Engineer: The target is ribosomal RNA large subunit methyltransferase H from an Acidobacteriota bacterium.

Target sequence: MKLRVLWIAPKSRSKEPAYDALTREYASRISKYQSIEASDLHNESSLLKLLEQSAGRTKPLLVLLDNRGKDITSEQFADFIESQHSADVQQLIFAIGPADGFSDAARRAASRILSFGKMTLPHELARVVLLEQIYRAFTIIRKHPYHCGHSSISRGLISPK

Starting minibinder: SENAELARSLIRAYTVISRLIRKAEKNGKLKQLAEILKRIRDDVAELIPITMEKLEEEIRNGGHHN

Predicted starting complex, target first:
């Protein structure tokens, strides 16, 4: 399974190297568990075109991150990702819309619309928060202490094996 | 760098506090705790752009990415 994290960003915006640096760091951490690409798209039409170009294989599974989506816990998100891997999903796409949100057309094309709760951060941080949540999901699946903070459970004095 | 570590730590704190808020809201008996946690989350959220600006300056001045 290949992961893609896509966000809508007009090309006229100045580059933001700090956001790019954090994006690369979380993508690097995730890549130890799963193949991942993280990039921007100019507009929503580019996202819809990606879905149309999937002819000949199963369509990518599109997940929109939207405040009107279903509220989901980190544990439920980990279960969701694991379920898609078990179902032989070839490509799992997480998409973040512009600050105004997604159109009805994008929402109709989506397989799921999810929310991690109300975002109180600047919209430009939404992709970094999403990547942190994806990383956390893989740490839950692999029982890494990042989520629970108990490194001794997996490698230390209290190993159940 | 120190600025990148601080930014990641504040983002992690924001997401952890957000998770605690959801748990407290799900338990109707913890409404006051949820409101306190929201204030803390909002304060952390105000710090993140400040640390991102410092990281931007570091990168523009040829700061290390290692």
């Amino acid at each position: 399974m290949k992961l893609r994290v896509l966000w809508i960003a007009p090309k006229s915006r100045s580059k933001e190297p700090a956001y790019d640096a954090l994006t690369r760091e979380y993508a690097s951490r995730i890549s130890k568990y799963q193949s991942i690409e993280a990039s921007d798209l100019h507009n929503e039409s580019s996202l819809l075109k990606l879905l149309e170009q999937s002819a000949g294989r199963t369509k990518p599974l599109l997940v929109l991150l939207d405040n009107r989506g279903k509220d989901i816990t980190s544990e439920q998100f980990a279960d969701f990702i694991e379920s898609q891997h078990s179902a032989d999903v070839q490509q799992l796409i997480f998409a973040i819309g512009p600050a105004d949100g997604f159109s009805d057309a994008a929402r109709r094309a989506a397989s799921r619309i999810l929310s991690f709760g109300k975002m109180t951060l600047p919209h430009e941080l939404a992709r970094v928060v999403l990547l942190e949540q994806i990383y956390r999901a893989f740490t839950i699946i692999r029982k890494h202490p990042y989520h629970c903070g108990h490194s001794s459970i997996s490698r230390g004095l209290i190993s159940p094996k | 760098s120190e600025n990148a570590e601080l930014a990641r730590s504040l983002i992690r704190a924001y997401t952890v506090i957000s998770r605690l808020i959801r748990k407290a809201e799900k338990n109707g008996k913890l409404k006051q705790l949820a409101e306190i946690l929201k204030r803390i989350r909002d304060d952390v959220a105000e710090l993140i752009p400040i640390t991102m600006e410092k990281l931007e300056e570091e990168i523009r001045n040829g700061g290390h990415h290692n």

Analyst: All structures and effects here are computed predictions, and none has been confirmed by experiment.

Engineer: The first mutant is Arg12Leu, in the binder's first helix. Arg12 lies against target Tyr146 and hydrogen-bonds to its backbone, close to the like charge of target Arg136.

Analyst: Predicted affinity is lower, so the starting design remains the incumbent. The mutant cannot be placed reliably on the target, which leaves the cause uncertain.

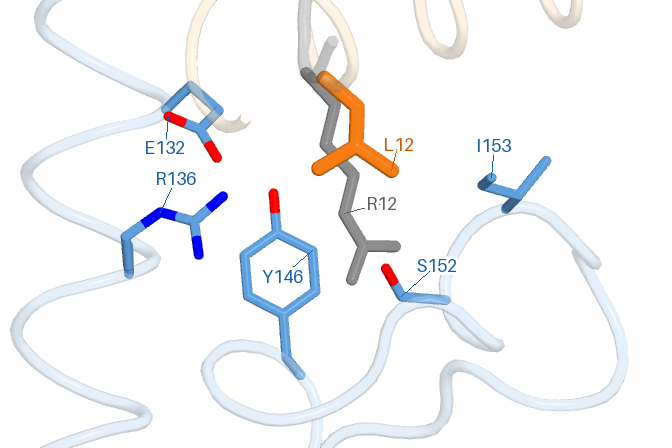
Arg12Leu near target Glu132, Arg136 and Tyr146, with the old side chain gray, the new one orange and target residues blue. Here and below, any dashes link polar atoms that lie close in one sampled model; the discussion ignores those that don't recur across predictions.

Engineer: What about Leu55Ile, in the second helix? Leu55 rests on target Ala18 and Leu22.

Analyst: It underperforms in silico, again without a trustworthy pose. Isoleucine branches closer to the backbone and may fit less well, but that is conjecture.

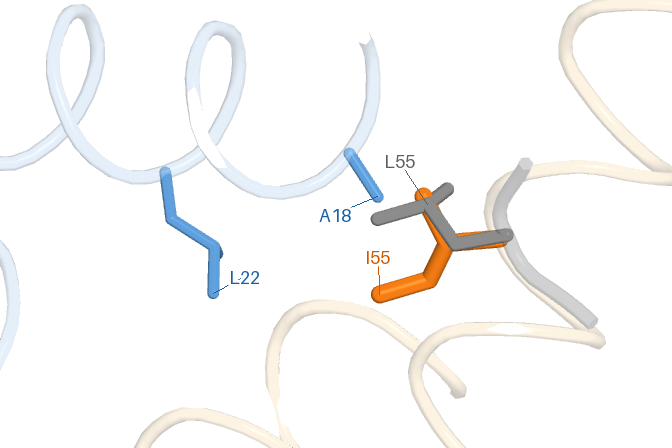
Leu55Ile beside target Ala18 and Leu22.

Engineer: And Arg22Lys, in the first helix? Arg22 hydrogen-bonds to the backbone of target Phe116.

Analyst: Predicted affinity is essentially unchanged, and the incumbent stays. Lysine forms a salt bridge with target Asp71 instead, probably trading one polar contact for another of similar worth.

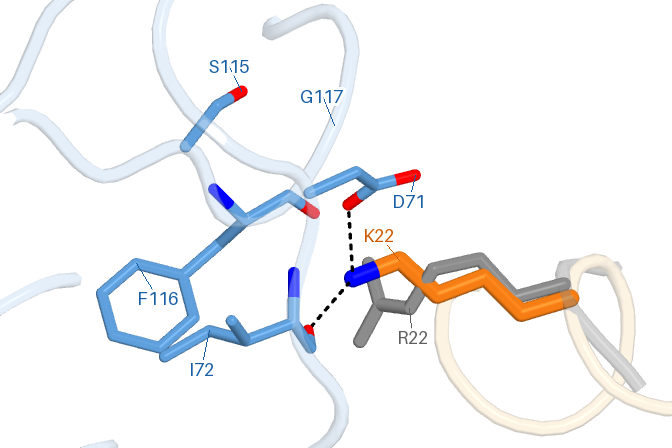
Arg22Lys near target Asp71 and Phe116.

Engineer: Next is Arg41Tyr/Pro49Ala, in the second helix. Arg41 grazes target Lys118 and Thr120, while Pro49 sits against target Pro122.

Analyst: The modelled interaction gets weaker. Tyr41 reaches target Met119, but Ala49 finds no lasting partner. Binder Tyr14 loses its hydrogen bonds to target Thr120, and binder Ile48 leaves target Leu121. Either substitution could be responsible.

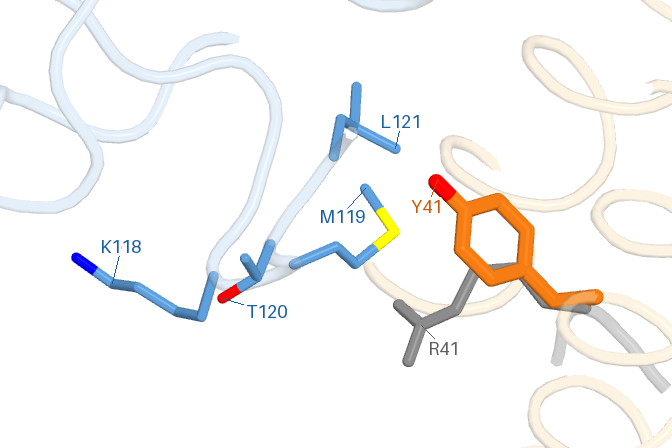
Arg41Tyr near target Lys118, Met119 and Thr120.

Engineer: What does Arg19Asp do? In the first helix, Arg19 forms a salt bridge with target Glu75 and touches target His147.

Analyst: Predicted affinity is much higher, and this becomes the incumbent. Asp19 nestles against target Thr73 and Ser74, hydrogen-bonding to the serine's side chain and backbone. Ser74 begins a helix, where exposed backbone NH groups tend to welcome a short, negative side chain. That probably outweighs the repulsion from Glu75.

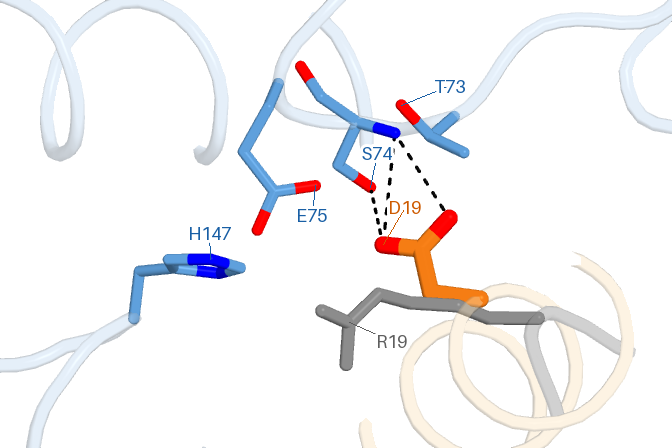
Arg19Asp among target Thr73, Ser74, Glu75 and His147.

Engineer: Then Arg22Leu. Arg22 now lies along target Asp71, Ile72, Thr73 and Phe116, with a salt bridge to Asp71 and hydrogen bonds to the Ile72 and Phe116 backbones.

Analyst: This is predicted to strengthen binding, so the incumbent now carries Asp19 and Leu22. Leucine covers target Asp71, Ile72, Thr73 and Gly117, and binder Ile11 gains contact with target Leu125. Nonpolar packing against these loops seems worth more than arginine's polar bonds, which must compete with water.

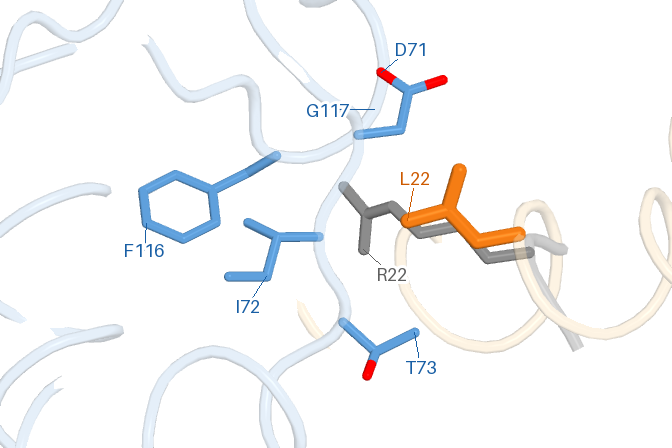
Arg22Leu against target Asp71, Ile72, Thr73, Phe116 and Gly117.

Engineer: How about Ser18Leu? Ser18, also in the first helix, only brushes target Phe116.

Analyst: It is predicted to be harmless but no help, so serine stays. Leucine also just skims Phe116, apparently burying little despite its size.

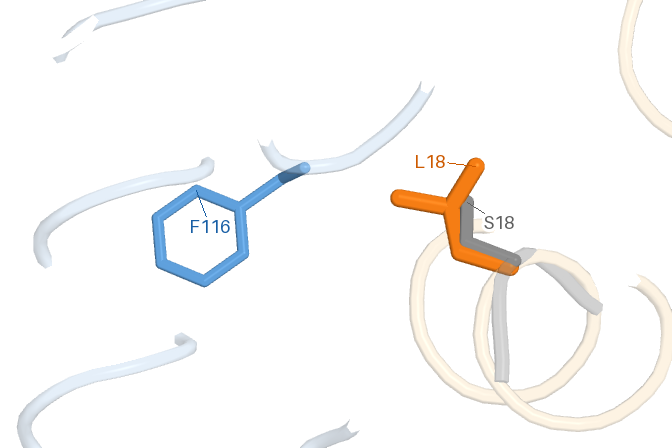
Ser18Leu near target Phe116.

Engineer: And Arg12Ala? The arginine still touches target Tyr146 and bonds to its backbone, near target Arg136.

Analyst: The modelled interaction holds about steady, and Arg12 is retained. Alanine hardly reaches the target, while binder Val16 picks up target His150. Arginine's contacts look dispensable here, so their loss alone may not explain the earlier leucine result, which came from a different background.

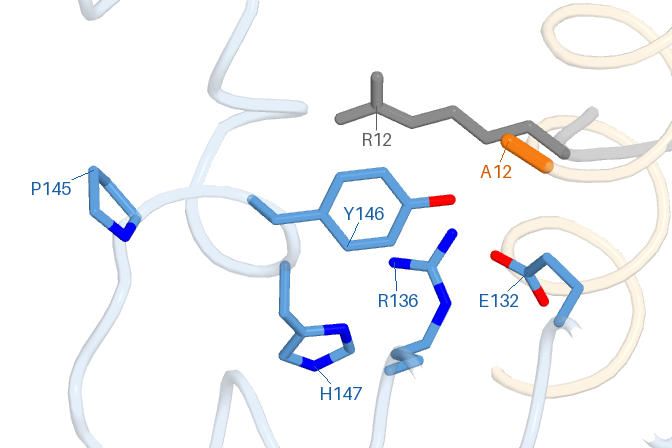
Arg12Ala near target Glu132, Arg136 and Tyr146.

Engineer: Now Asp19Arg/Arg41Lys. Asp19 touches target Thr73 and hydrogen-bonds to Ser74, while Arg41 skirts the target loop from Phe116 to Met119.

Analyst: The pair is predicted to weaken binding sharply. Arg19 keeps a hydrogen bond to Ser74 but not the one to its backbone, and Lys41 remains peripheral. Binder Lys23 also loses a salt bridge with target Glu75. Position 19 is the likelier cause, though this mutant cannot separate the two.

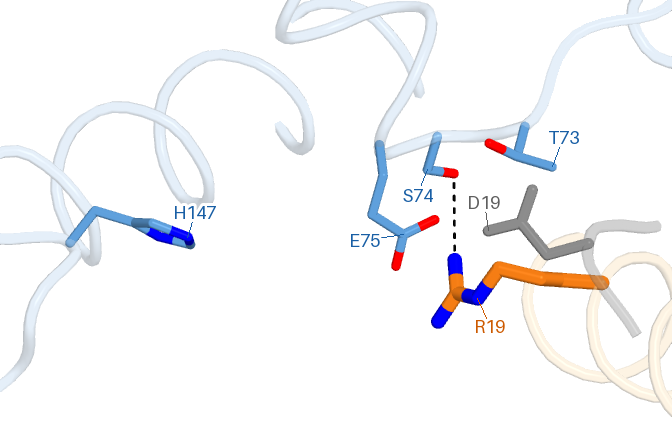
Asp19Arg near target Thr73, Ser74 and Glu75.

Engineer: What about Asp19Arg alone, replacing that same Ser74 partner?

Analyst: Predicted affinity is far lower, so this substitution suffices for a large loss. Arginine pairs with target Glu75 and hydrogen-bonds to His147, yet abandons Ser74. Matching the nearest charge evidently counts for less than fitting the start of that helix.

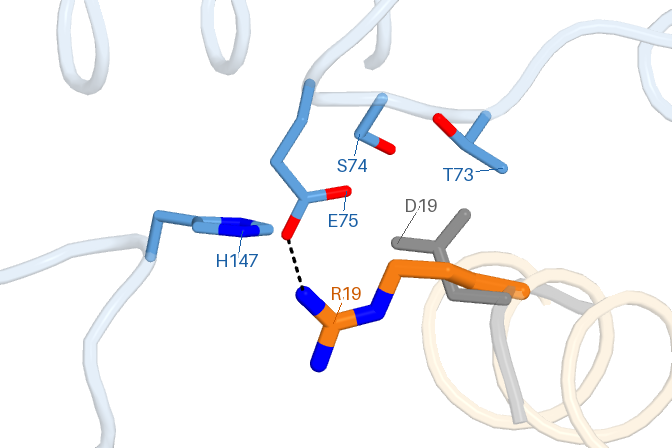
Asp19Arg with target Ser74, Glu75 and His147.

Engineer: Next is Arg8Leu/Ala45His. Arg8, in the first helix, lies on target Leu22 and Tyr26, near the positive Arg29. Ala45, in the second, scarcely meets target Leu121.

Analyst: Together they are predicted to be harmful. Leu8 touches target Leu22, Glu25 and Tyr26, and His45 reaches target Met119, but binder Thr15 loses its packing with target Gln133, as does Asp19 with Ser74. The new contacts may come at the expense of existing ones, though neither substitution can be singled out.

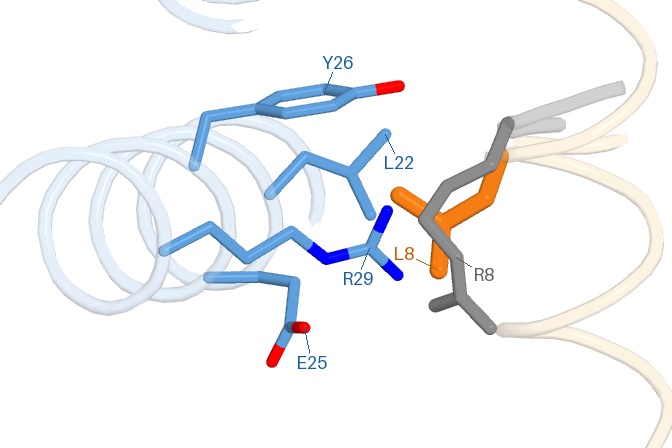
Arg8Leu beside target Leu22, Glu25, Tyr26 and Arg29.

Engineer: And Arg8Phe/Leu22Glu? Arg8 has those same neighbours, and binder Leu22 covers target Asp71, Ile72, Thr73 and Gly117.

Analyst: The modelled interaction gets much weaker. Phe8 lies on target Leu22, Glu25 and Tyr26, while binder Glu22 keeps only its packing on Thr73 and brings a negative charge close to Asp71. Repulsion and lost packing are plausible causes, but phenylalanine may contribute too.

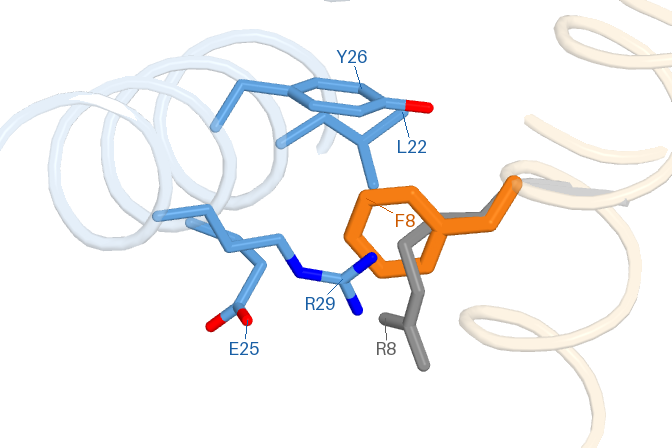
Arg8Phe near target Leu22, Glu25, Tyr26 and Arg29.

Engineer: What happens with Arg8Val/Ile11Leu? Arg8 rests on target Leu22 and Tyr26, and Ile11, a helical turn away, on target Leu125, Val129 and Glu132.

Analyst: This mutant underperforms badly in silico. Both new side chains make only glancing contact, and binder Tyr14 slips off target Met119. Staying hydrophobic seems insufficient without the right reach and shape, although the two effects are entangled.

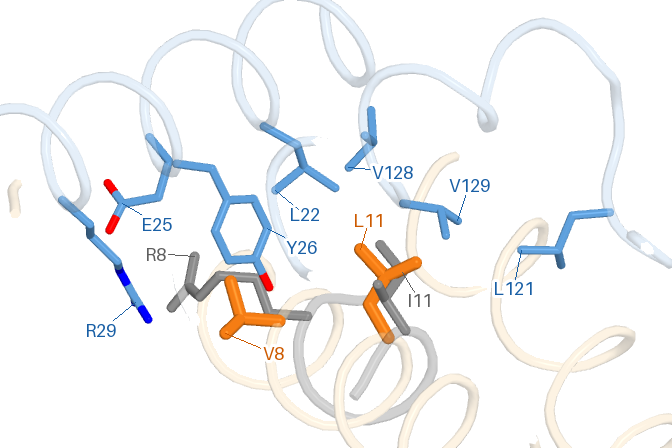
Arg8Val/Ile11Leu near target Leu22, Tyr26, Val128 and Val129.

Engineer: Then Arg41Ser, where arginine only fringes the target's Phe116 to Met119 loop.

Analyst: There is no real change in predicted affinity, and the incumbent stands. Serine just grazes target Thr120. Other contacts rearrange, but position 41 appears to contribute little.

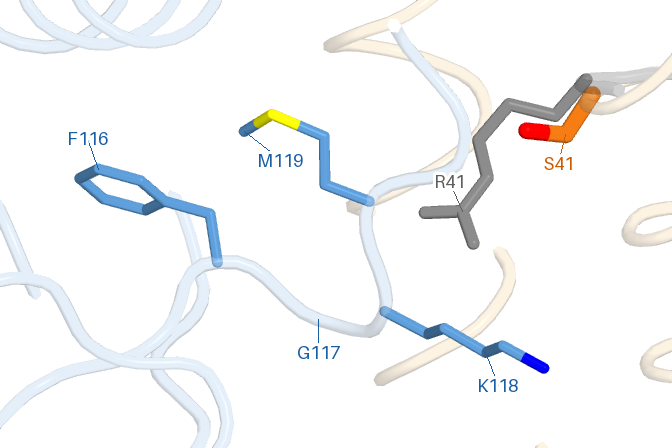
Arg41Ser near target Phe116, Gly117, Lys118 and Met119.

Engineer: How does Arg8Ile fare, given arginine's contacts with target Leu22 and Tyr26 and its closeness to Arg29?

Analyst: It performs on a par with the incumbent in silico and is not adopted. Isoleucine touches the same Leu22 and Tyr26, suggesting that this patch needs packing rather than a positive charge. Removing the repulsion from Arg29 brings no evident gain.

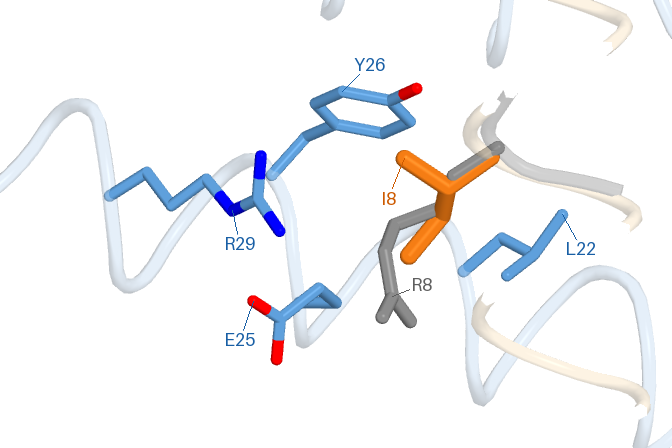
Arg8Ile beside target Leu22, Tyr26 and Arg29.

Engineer: What about Ile59Glu? Late in the second helix, Ile59 sits on target Pro17 and Ala18.

Analyst: That is predicted to weaken binding. Glutamate touches the same residues, but their nonpolar side chains probably offer little compensation for partly burying a charge. Binder Leu55 also loses contact with target Leu22.

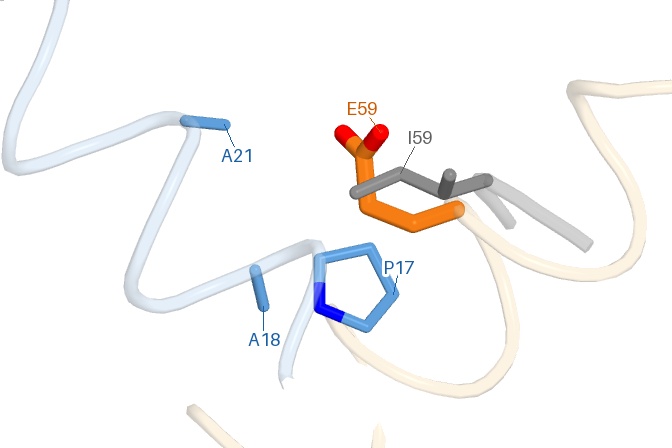
Ile59Glu beside target Pro17, Ala18 and Ala21.

Engineer: And Leu22Ala, at the binder position covering target Asp71, Ile72, Thr73 and Gly117?

Analyst: Predicted affinity is drastically lower. Alanine scarcely reaches Thr73, and binder Asp19 loses its packing against Thr73 and Ser74. A larger side chain seems needed to fill this space, and may help seat the aspartate too.

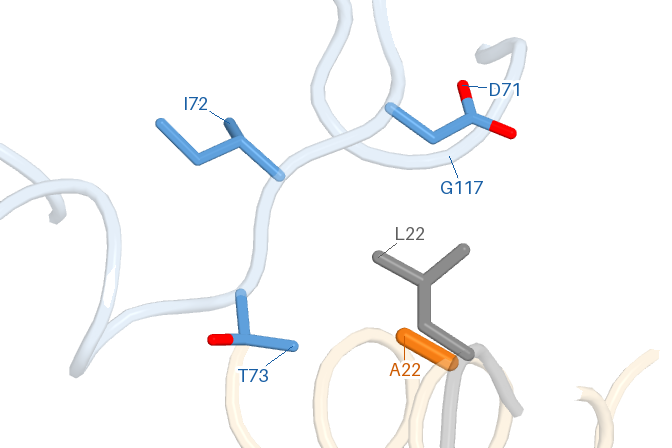
Leu22Ala facing target Asp71, Ile72, Thr73 and Gly117.

Engineer: What about Leu22Met, replacing the same leucine against those loops?

Analyst: It is predicted to be neutral, so leucine remains. Methionine spans target Asp71, Ile72, Thr73 and Phe116. Together with the alanine result, this suggests that nonpolar bulk matters more here than exact shape.

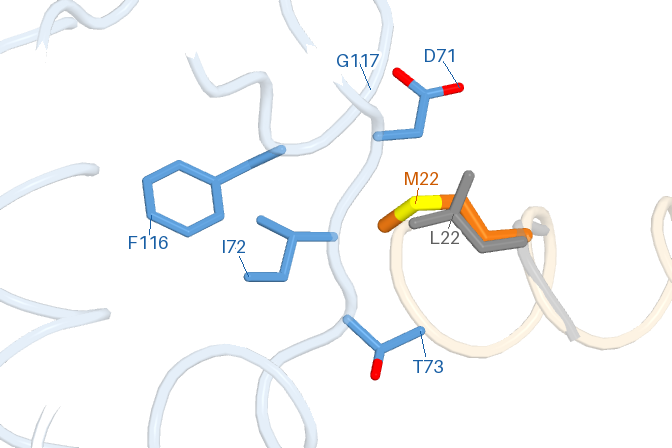
Leu22Met against target Asp71, Ile72, Thr73 and Phe116.

Engineer: Now Arg8Met/Thr15Asn. Arg8 lies on target Leu22 and Tyr26. Thr15, midway along the first helix, hydrogen-bonds to target Glu132 and Arg136 and touches Gln133.

Analyst: The pair outperforms the incumbent in silico and replaces it. Met8 lies across target Leu22, Glu25 and Tyr26. Asn15 hydrogen-bonds to target Glu132, Gln133 and the Val129 backbone, plausibly because its amide can both donate and accept. Binder Ile11 trades target Leu125 for Tyr26 and Val128, and the backbone of binder Arg12 bonds to target Arg136. Neither substitution appears alone, so the credit belongs to the pair.

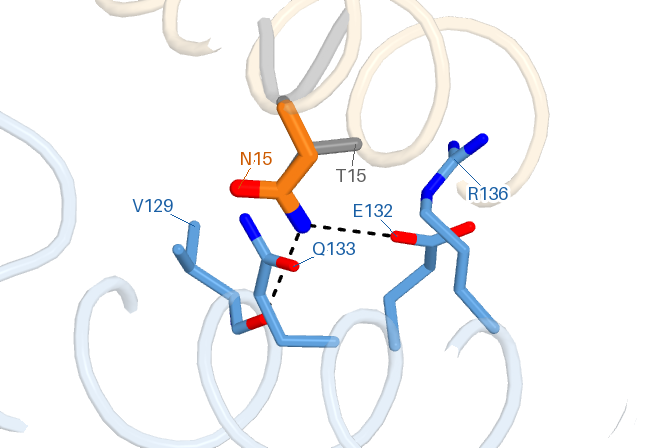
Thr15Asn among target Val129, Glu132, Gln133 and Arg136.

Engineer: Which design is best overall?

Analyst: That last incumbent, carrying Arg8Met/Thr15Asn/Arg19Asp/Arg22Leu. Its predicted affinity is far higher than the starting design's, and its interface is modelled with confidence.

Final sequence: SENAELAMSLIRAYNVISDLILKAEKNGKLKQLAEILKRIRDDVAELIPITMEKLEEEIRNGGHHN

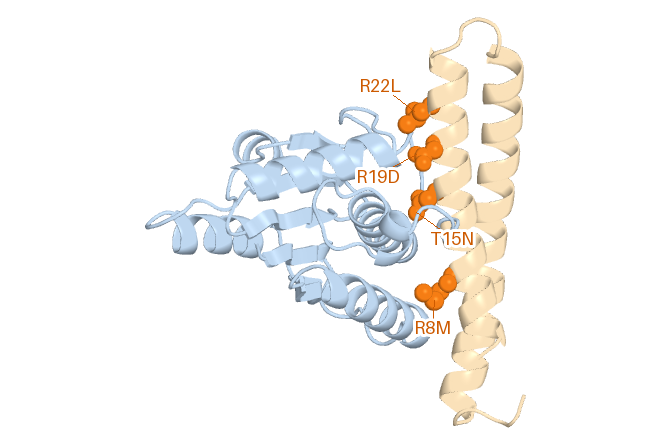
The whole final complex, with the target pale blue, the binder pale orange and side chains that differ from the start as orange spheres.

Engineer: What does this target want from a binder?

Analyst: The predictions most clearly favor aspartate at binder position 19, hydrogen-bonded to target Ser74, and a sizeable nonpolar residue at 22, leucine or methionine, against target Asp71 to Thr73. They also favor Met8 and Asn15 together, the first lying on target Leu22 and Tyr26, the second bonding to target Glu132 and Gln133.

The rest of the modelled interface is largely hydrophobic. Binder Ile11 and Tyr14 cover the region around target Val129, and binder Ile48 meets target Leu125. Binder Met52, Leu55 and Ile59 line the target helix from Pro17 to Leu22. Of these positions, only 55 and 59 are varied alone, and both do better in silico with their original residues. Binder positions 18 and 41 look tolerant.

The predictions argue against arginine at 19, despite its salt bridge, and against alanine at 22 and glutamate at 59. With less certainty, they disfavor glutamate at 22, leucine at 12, isoleucine at 55, and valine at 8 combined with leucine at 11.